# Fitting a nanobody to a Microbacterium AIG2-like protein

A leucine on one of the target's helices sat ringed by side chains from the starting nanobody's loops and framework. The target was a gamma-glutamylcyclotransferase AIG2-like domain-containing protein from Microbacterium. All structures and changes in binding here were computed, not measured.

Target sequence: MADSGENLVFSYGTLLDADVQRAVFGRALDGDDDVLVGYTIDYIDVPDPRVFELSGKSVHPIIRPTASPLDKVVGKVLTLTDEELEAGDDYELSMYRRASVTLASGRTAWVYISTPEGDLRDSAD

Starting nanobody: QLQLVESGGGLVQAGGSMRLSCAASRNIRGLIMGWHRQAPGKQRELVAKIFFGNAEYADSVKGRFTISRDNTKNTVYLQMNSLKVEDTAVYYCAALNLSSNNLYWGQGTQVTVSS

Predicted starting complex, target first:
């Protein structure tokens, strides 16, 4: 677990993009390579050109848990301040919840995983 | 589900100003918020978007339009200055959740610029 004011977050998708990081965190992050076991990643094509026009992204990754130790997601661990974690939550938690996991490296990190309903929720925060 | 309601449209003379508002039914802090417009007989086009503190604009409106957001009111604004007849359109508020690709639209507000 990171020290007070340092938060480890395993990221696998758009939060790894430098342009997204600069918008959300105010800086780009290198991150440390790692692996999340017991999850699978799917890629959703972006067929609506109006989505592409807003996002600039043509493909969108999501993850879901499985029961299999053979399923793995390759990603990076980002080390975030408390303020950066709050911004990451703003970006992610409309669809995901934050869970604590142990990565293949042995590091404990937060990961954003799907909520049961999958879309924008009435999340006041 | 997210609902978006635009307001502030109407009739304005060329050279004038108008401010559009888009009230969201839920928290918009992590969303890409945008304004699109659709003139009669034309396709809907992106006018402006904002993601956190970063705004981008269509070339046709740069320097004249400003997008902004008030997260405490769940509201996005489009300030339109130096209006031209060609700005006449229905203006739509859009919200995109980039982590899910879910896109939401308002019902639109008419802006008519008379010469």
């Amino acid at each position: 677990m990171a020290d007070s004011g340092e938060n480890l977050v395993f990221s696998y998708g758009t939060l790894l993009d430098a342009d997204v990081q600069r918008a959300v965190f105010g800086r780009a992050l290198d991150g440390d390579d790692d692996v999340l076991v017991g999850y699978t990643i799917d890629y959703i094509d972006v067929p609506d050109p109006r989505v592409f026009e807003l996002s600039g992204k043509s493909v969108h990754p999501i993850i879901r848990p499985t029961a299999s130790p053979l399923d793995k997601v390759v990603g990076k661990v980002l080390t975030l301040t408390d303020e950066e974690l709050e911004a990451g939550d703003d970006y992610e938690l409309s669809m995901y919840r934050r869970a604590s996991v142990t990565l293949a490296s042995g590091r404990t990190a937060w990961v954003y995983i799907s909520t049961p309903e999958g879309d924008l929720r009435d999340s006041a925060d | 589900q997210l609902q978006l309601v635009e307001s502030g449209g109407g009739l304005v003379q060329a050279g004038g100003s108008m401010r559009l508002s888009c009230a969201a039914s839920r928290n918009i802090r992590g969303l890409i918020m945008g304004w699109h417009r659709q003139a009669p007989g034309k396709q809907r086009e992106l006018v402006a978007k904002i993601f956190f503190g970063n705004a981008e604009y269509a070339d046709s409106v740069k320097g004249r339009f400003t997008i902004s957001r008030d997260n405490t009111k769940n509201t996005v604004y489009l300030q339109m200055n130096s209006l031209k007849v060609e700005d006449t359109a229905v203006y739509y508020c859009a919200a995109l959740n980039l982590s899910s690709n879910n896109l939401y639209w308002g019902q639109g507000t008419q802006v008519t610029v008379s010469s």

Numbering is sequential along each chain, not by an antibody scheme. Residues are the nanobody's unless marked as the target's.

That leucine, target Leu54, met Ile32, His36, Lys49 and Leu96. Of the three binding loops, CDR1 also reached target Asp90, CDR2 covered target Ala23, Val24 and Tyr91, and CDR3 ran past target Val51 and His60.

## p.Arg29Tyr + p.Gly34Tyr

Two tyrosines in CDR1 ranked far worse than the start. Arg29 had formed a salt bridge with target Asp90, which tyrosine cannot do, and Gly34 had grazed target Leu54, perhaps with little room for a ring. The variant could not be placed reliably.

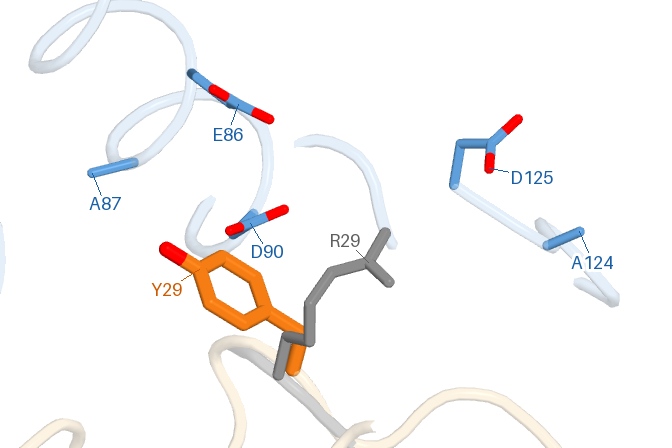
Position 29 in p.Arg29Tyr, overlaid on the earlier pose, with the old side chain gray, the new one orange and target residues including Asp90 blue. Here and below, any dashes link polar atoms that lie close in one sampled model; the description keeps to bonds found in a majority of the models.

## p.Arg29Ala + p.Asn97Ser

Shortening residues 29 and 97 gave a poorer predicted binder. Alanine also removed the charge facing target Asp90, while Asn97 in CDR3 had only brushed target Ser94 and Met95. No dependable pose emerged, and the start remained the current lead.

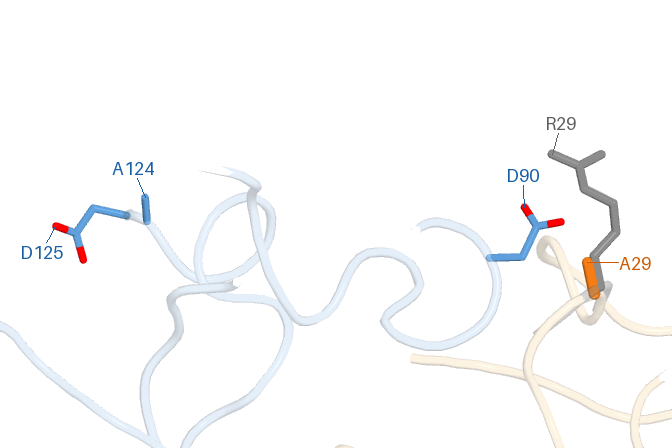
The p.Arg29Ala site with target Asp90, Ala124 and Asp125.

## p.Phe51Leu + p.Asn101Tyr

Leucine in CDR2 and tyrosine in CDR3 improved the modelled interface, making this the current lead. Tyr101 gave up asparagine's hydrogen bond to target His60 but still lay against target Val46, Val51 and His60, and added target Lys57. A ring plausibly suited this partly nonpolar patch.

Leu51 lost phenylalanine's contacts with target Ala23, Val24 and Tyr91. The pose also shifted, bringing Arg29 to target Ala23 and Arg26 into a salt bridge with target Asp90.

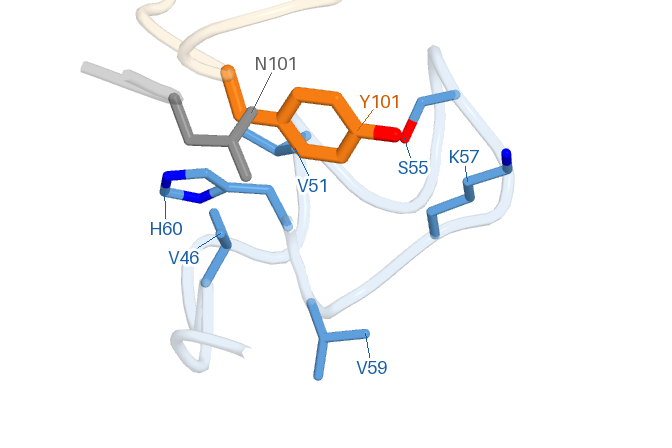
The p.Asn101Tyr site with target Val46, Val51, Lys57 and His60.

## p.Gly30Ala + p.Leu51Tyr + p.Ser100Thr + p.Asn102Arg

These four mutations came out far ahead in the prediction and were all kept. Arg102 rested on target Met95 and formed a salt bridge with target Asp122, which neutral asparagine could not offer. Ala30 settled against target Tyr91, which glycine had only skimmed.

Tyr51 and Thr100 made only light contact. Elsewhere, Asn27 gained a hydrogen bond to the backbone of target Ala23, and Arg26 lost its salt bridge. No single mutation could be credited.

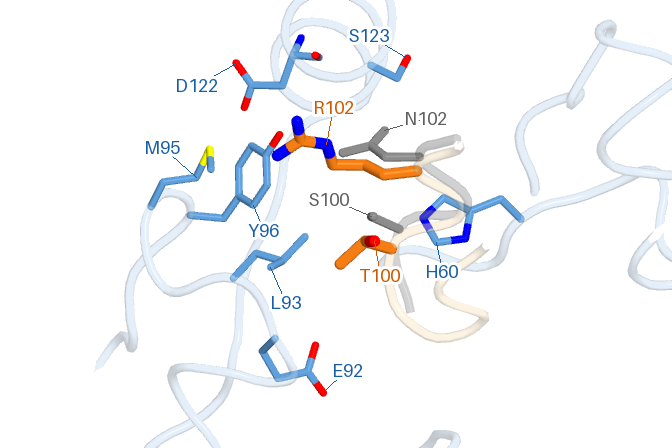
The p.Ser100Thr + p.Asn102Arg sites with target Glu92, Met95 and Asp122.

## p.Leu96Gly + p.Tyr104Phe

Predicted affinity was lower with this CDR3 pair. Leu96 had nestled against target Val51, Leu54 and Ser55, whereas glycine hardly reached target Leu54, and His36 lost its packing there too. Phe104 gained contact with target Leu93, apparently too little to compensate.

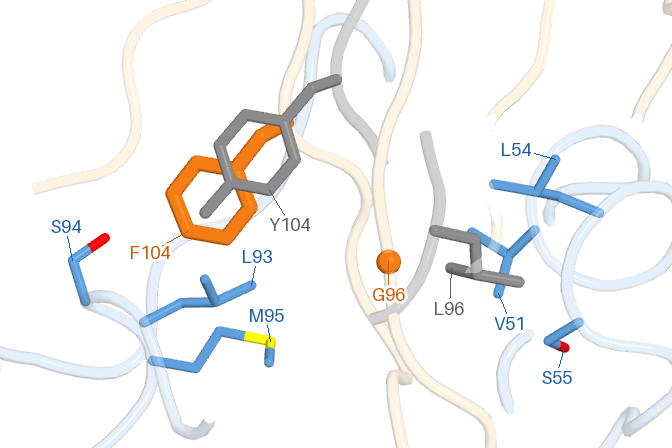
The p.Leu96Gly + p.Tyr104Phe sites with target Val51, Leu54 and Leu93.

## p.Arg29Val + p.Ala30Val + p.Phe52Leu + p.Tyr101Asn

This variant, altered in all three loops, ranked far worse and had no trustworthy pose. It removed the Tyr101 ring from around target His60 and the Phe52 ring from target Asp19, Val20 and Ala23. Either loss could have mattered, as could the branched valines in CDR1.

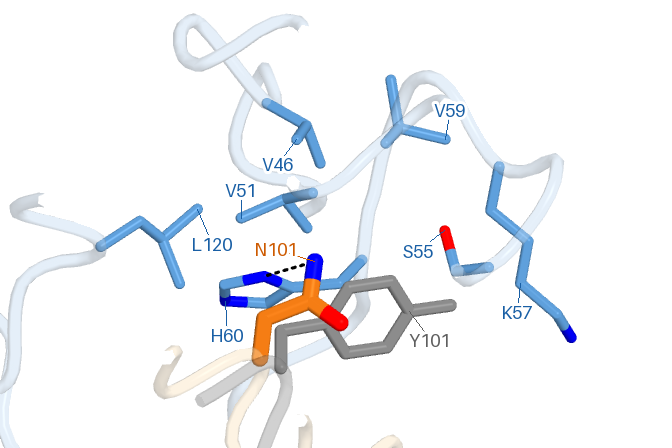
The p.Tyr101Asn site with target Val46, Val51, Lys57 and His60.

## p.Lys49Met + p.Leu96Val

Methionine at 49 with valine at 96 made a much poorer predicted binder, with no reliable placement. Lys49 in CDR2 had donated hydrogen bonds to the backbone of target Glu53 and Leu54. Methionine lacks that amino group, and valine may have been too short to replace Leu96 on the same helix.

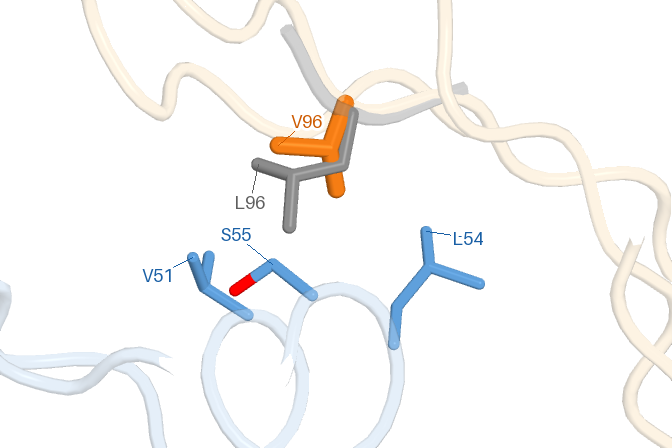
The p.Leu96Val site with target Val51, Leu54 and Ser55.

## p.Asn27Ser + p.Leu98Tyr

Serine in CDR1 and tyrosine in CDR3 came out behind in the prediction. Tyr98 pressed against target Thr14, Ser55 and Lys57, where leucine had made little contact. Ser27, however, lost the hydrogen bond to the backbone of target Ala23, which may have outweighed the extra packing.

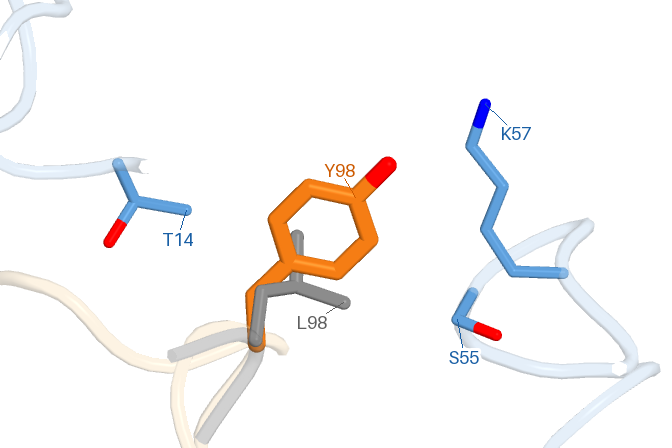
The p.Leu98Tyr site with target Thr14, Ser55 and Lys57.

## p.Arg26Tyr + p.Asn97Gln

The modelled interface deteriorated sharply with these substitutions. Position 26 made only glancing contact before and after. Asn97 had hydrogen-bonded to the backbone of target Tyr91, but the longer glutamine lay on target Leu93 instead, suggesting that the amide's reach mattered. Asn27 also lost its backbone bond, and Ser99 switched hydrogen-bond partners.

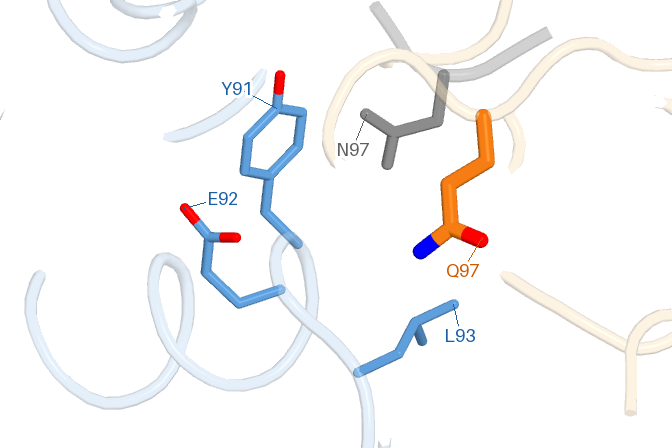
The p.Asn97Gln site with target Tyr91, Glu92 and Leu93.

## p.Phe52Leu + p.Gly53Ser

Changing these CDR2 neighbours lowered predicted affinity. Leu52 kept phenylalanine's contacts with target Asp19 and Val20 but missed target Ala23, which also lost its bond from Asn27. Like glycine, Ser53 found no lasting partner. The ring probably covered this helix better.

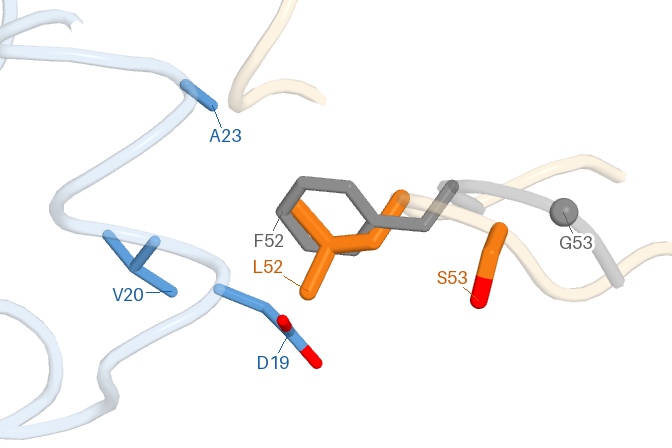
The p.Phe52Leu + p.Gly53Ser sites with target Asp19, Val20 and Ala23.

## p.Ile32Tyr + p.Gly34Gln + p.Leu98Phe + p.Leu103Tyr

With four side chains enlarged, the variant ranked far worse. Ile32 had sat against target Leu54 and Ser55, and Leu103 against target Arg50 and Val51. Crowding around that helix was plausible, but the pose was too uncertain to show it.

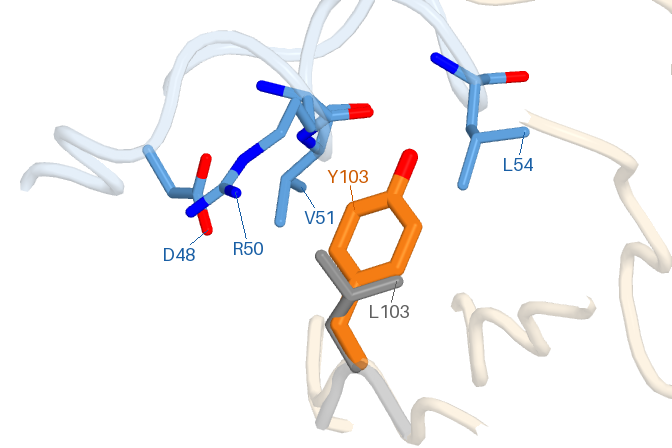
The p.Leu103Tyr site, overlaid on the earlier pose, with target Arg50, Val51 and Leu54.

## p.Phe52Lys + p.Asn97Leu

Lysine at 52 and leucine at 97 fell far behind in the prediction, without a convincing pose. A flexible, charged chain replaced the ring on target Val20 and Ala23, and leucine's side chain could not hydrogen-bond to the backbone of target Tyr91. Both may have contributed.

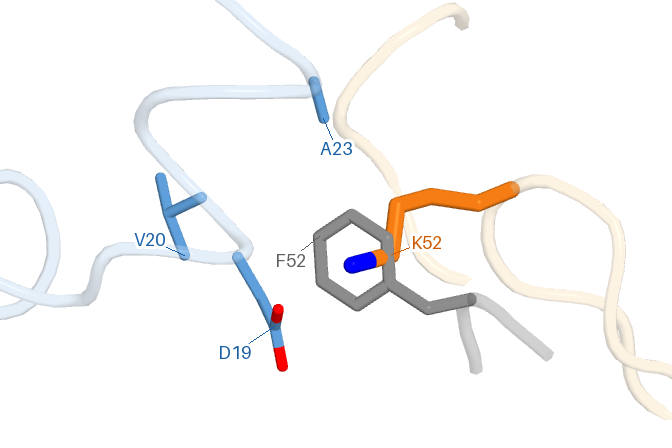
The p.Phe52Lys site with target Asp19, Val20 and Ala23.

## p.Arg29Ala + p.Tyr101Phe

Alanine at 29 and phenylalanine at 101 gave a better predicted binder, which became the current lead. Ala29 still touched target Ala23, and Phe101 retained target Val46, Val51, Lys57 and His60, so the contacts did not explain the gain.

Ala29 had earlier appeared in a variant that ranked worse, but alongside a different mutation and while Arg29 still paired with target Asp90.

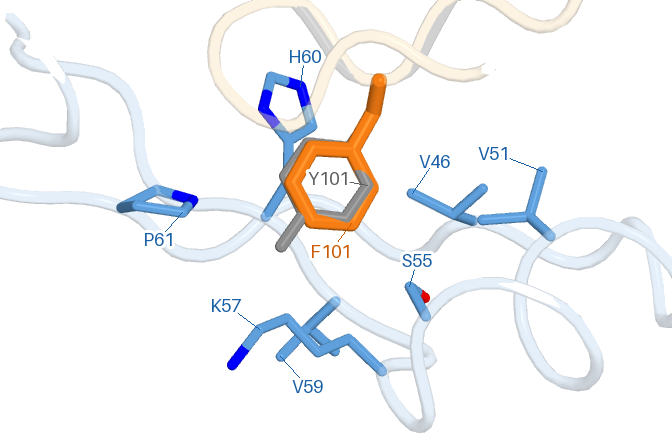
The p.Tyr101Phe site with target Val46, Val51, Lys57 and His60.

## p.Ala30Val + p.Lys49Val + p.Tyr51Leu + p.Arg102Tyr

Predicted affinity was far lower for this quartet, and its placement was unresolved. Tyr51 and, by then, Arg102 had only brushed the target. Likelier causes were the loss of Lys49's bonds to the target backbone or added bulk at Ala30, beside target Tyr91.

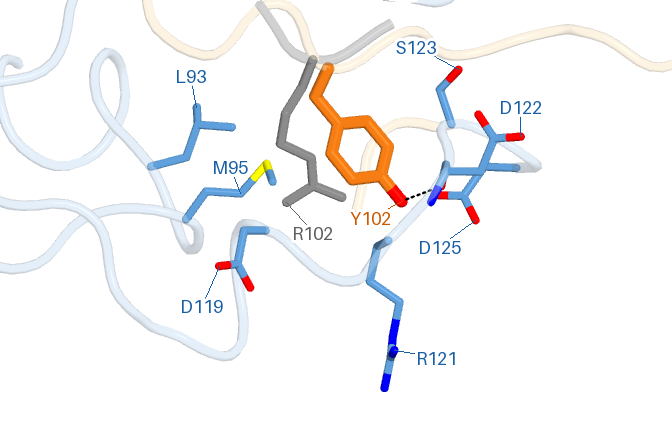
The p.Arg102Tyr site with target Met95, Asp119 and Asp122.

## p.Ala29Asp + p.Phe52Gly

With aspartate at 29 and glycine at 52, the modelled interface deteriorated greatly. Asp29 stayed on target Ala23, but Gly52 let go of target Asp19, Val20 and Ala23, and Asn27 lost its hydrogen bond. The missing ring seemed the likelier cause, though the new charge may also have hurt.

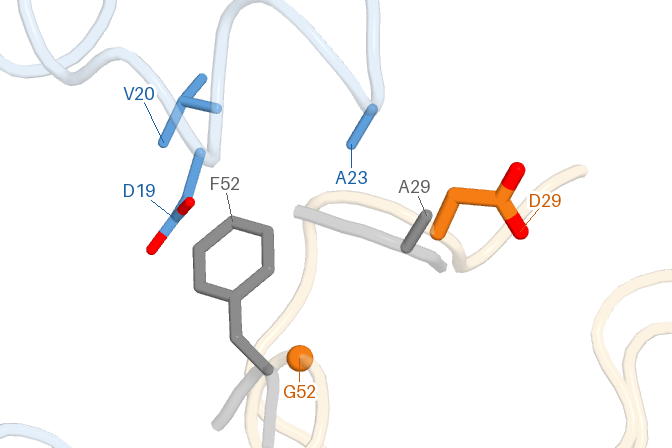
The p.Ala29Asp + p.Phe52Gly sites with target Asp19, Val20 and Ala23.

## p.Arg26Gly + p.Thr100Glu

Removing an arginine and adding a glutamate ranked far worse. Arg26 had lain near target Asp90, and Thr100 against target Glu92 and Tyr96. A more negative nanobody may have been repelled by this acidic stretch, though no firm pose supported that reading.

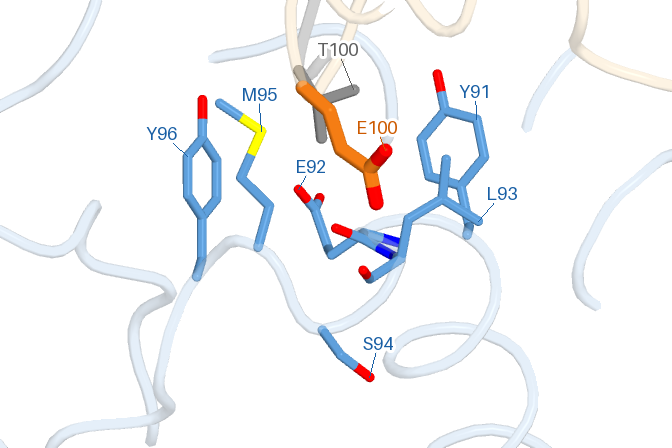
The p.Thr100Glu site, overlaid on the earlier pose, with target Glu92 and Tyr96.

## p.Ala29Phe + p.Ala30Leu

Enlarging both CDR1 alanines produced a far poorer predicted binder. The small residues had fitted against target Ala23 and Tyr91, where bigger ones may have lacked room. The complex could not be modelled with confidence.

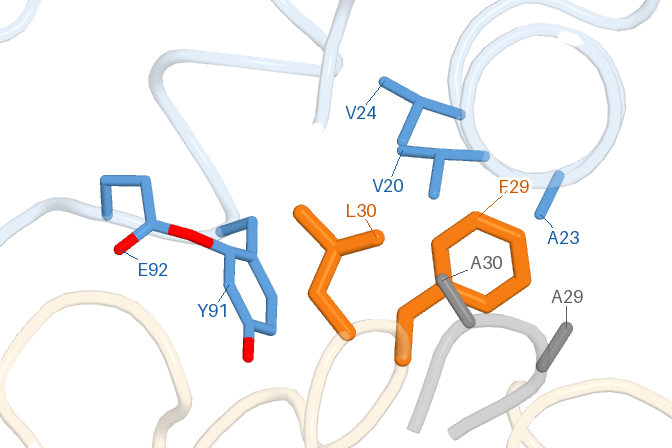
The p.Ala29Phe + p.Ala30Leu sites with target Ala23, Val24 and Tyr91.

## p.Phe52His + p.Thr100Gln

Histidine at 52 with glutamine at 100 came out far behind in the prediction. The smaller, more polar ring kept target Asp19 and Val20 but lost target Ala23. Gln100 traded packing on target Glu92 for a bond to its backbone and contact with target Leu93, which apparently did not compensate.

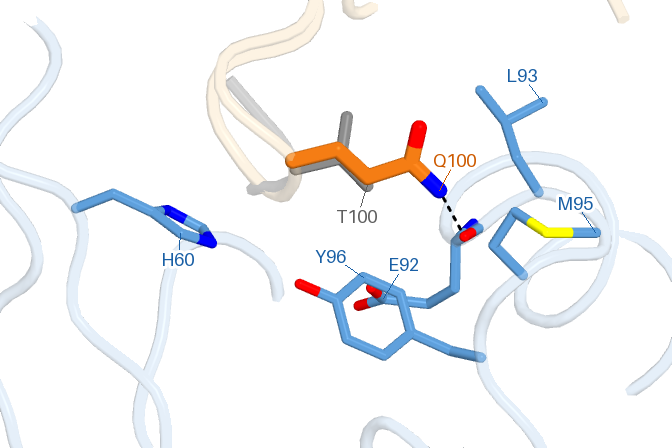
The p.Thr100Gln site with target Glu92, Leu93 and Tyr96.

## What this target wants

The best design carried p.Arg29Ala + p.Gly30Ala + p.Phe51Tyr + p.Ser100Thr + p.Asn101Phe + p.Asn102Arg. It ranked far better than the start, with a confidently predicted interface.

Final nanobody: QLQLVESGGGLVQAGGSMRLSCAASRNIAALIMGWHRQAPGKQRELVAKIYFGNAEYADSVKGRFTISRDNTKNTVYLQMNSLKVEDTAVYYCAALNLSTFRLYWGQGTQVTVSS

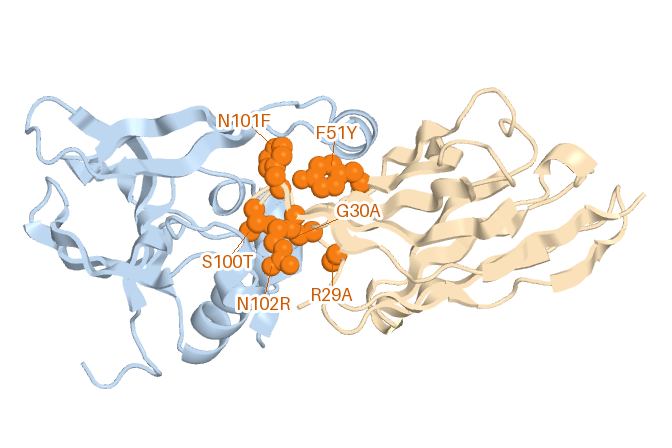
The final complex, with the target pale blue, the nanobody pale orange and side chains that differ from the start as orange spheres.

The predictions favored aliphatic Ile32, Leu96 and Leu103 along the helix bearing target Leu54, with Lys49 bonding to its backbone. They favored aromatic rings at 52, over target Val20 and Ala23, and at 101, against target Val46, Val51 and His60. Asparagines at 27 and 97 supplied further bonds to the target backbone, while small alanines suited 29 and 30.

Because mutations always came in groups, each preference remained an inference. On that evidence, the predictions favored avoiding extra bulk in CDR1, a shorter side chain at 96, negative charge near target Glu92, and any replacement of Lys49 or Phe52.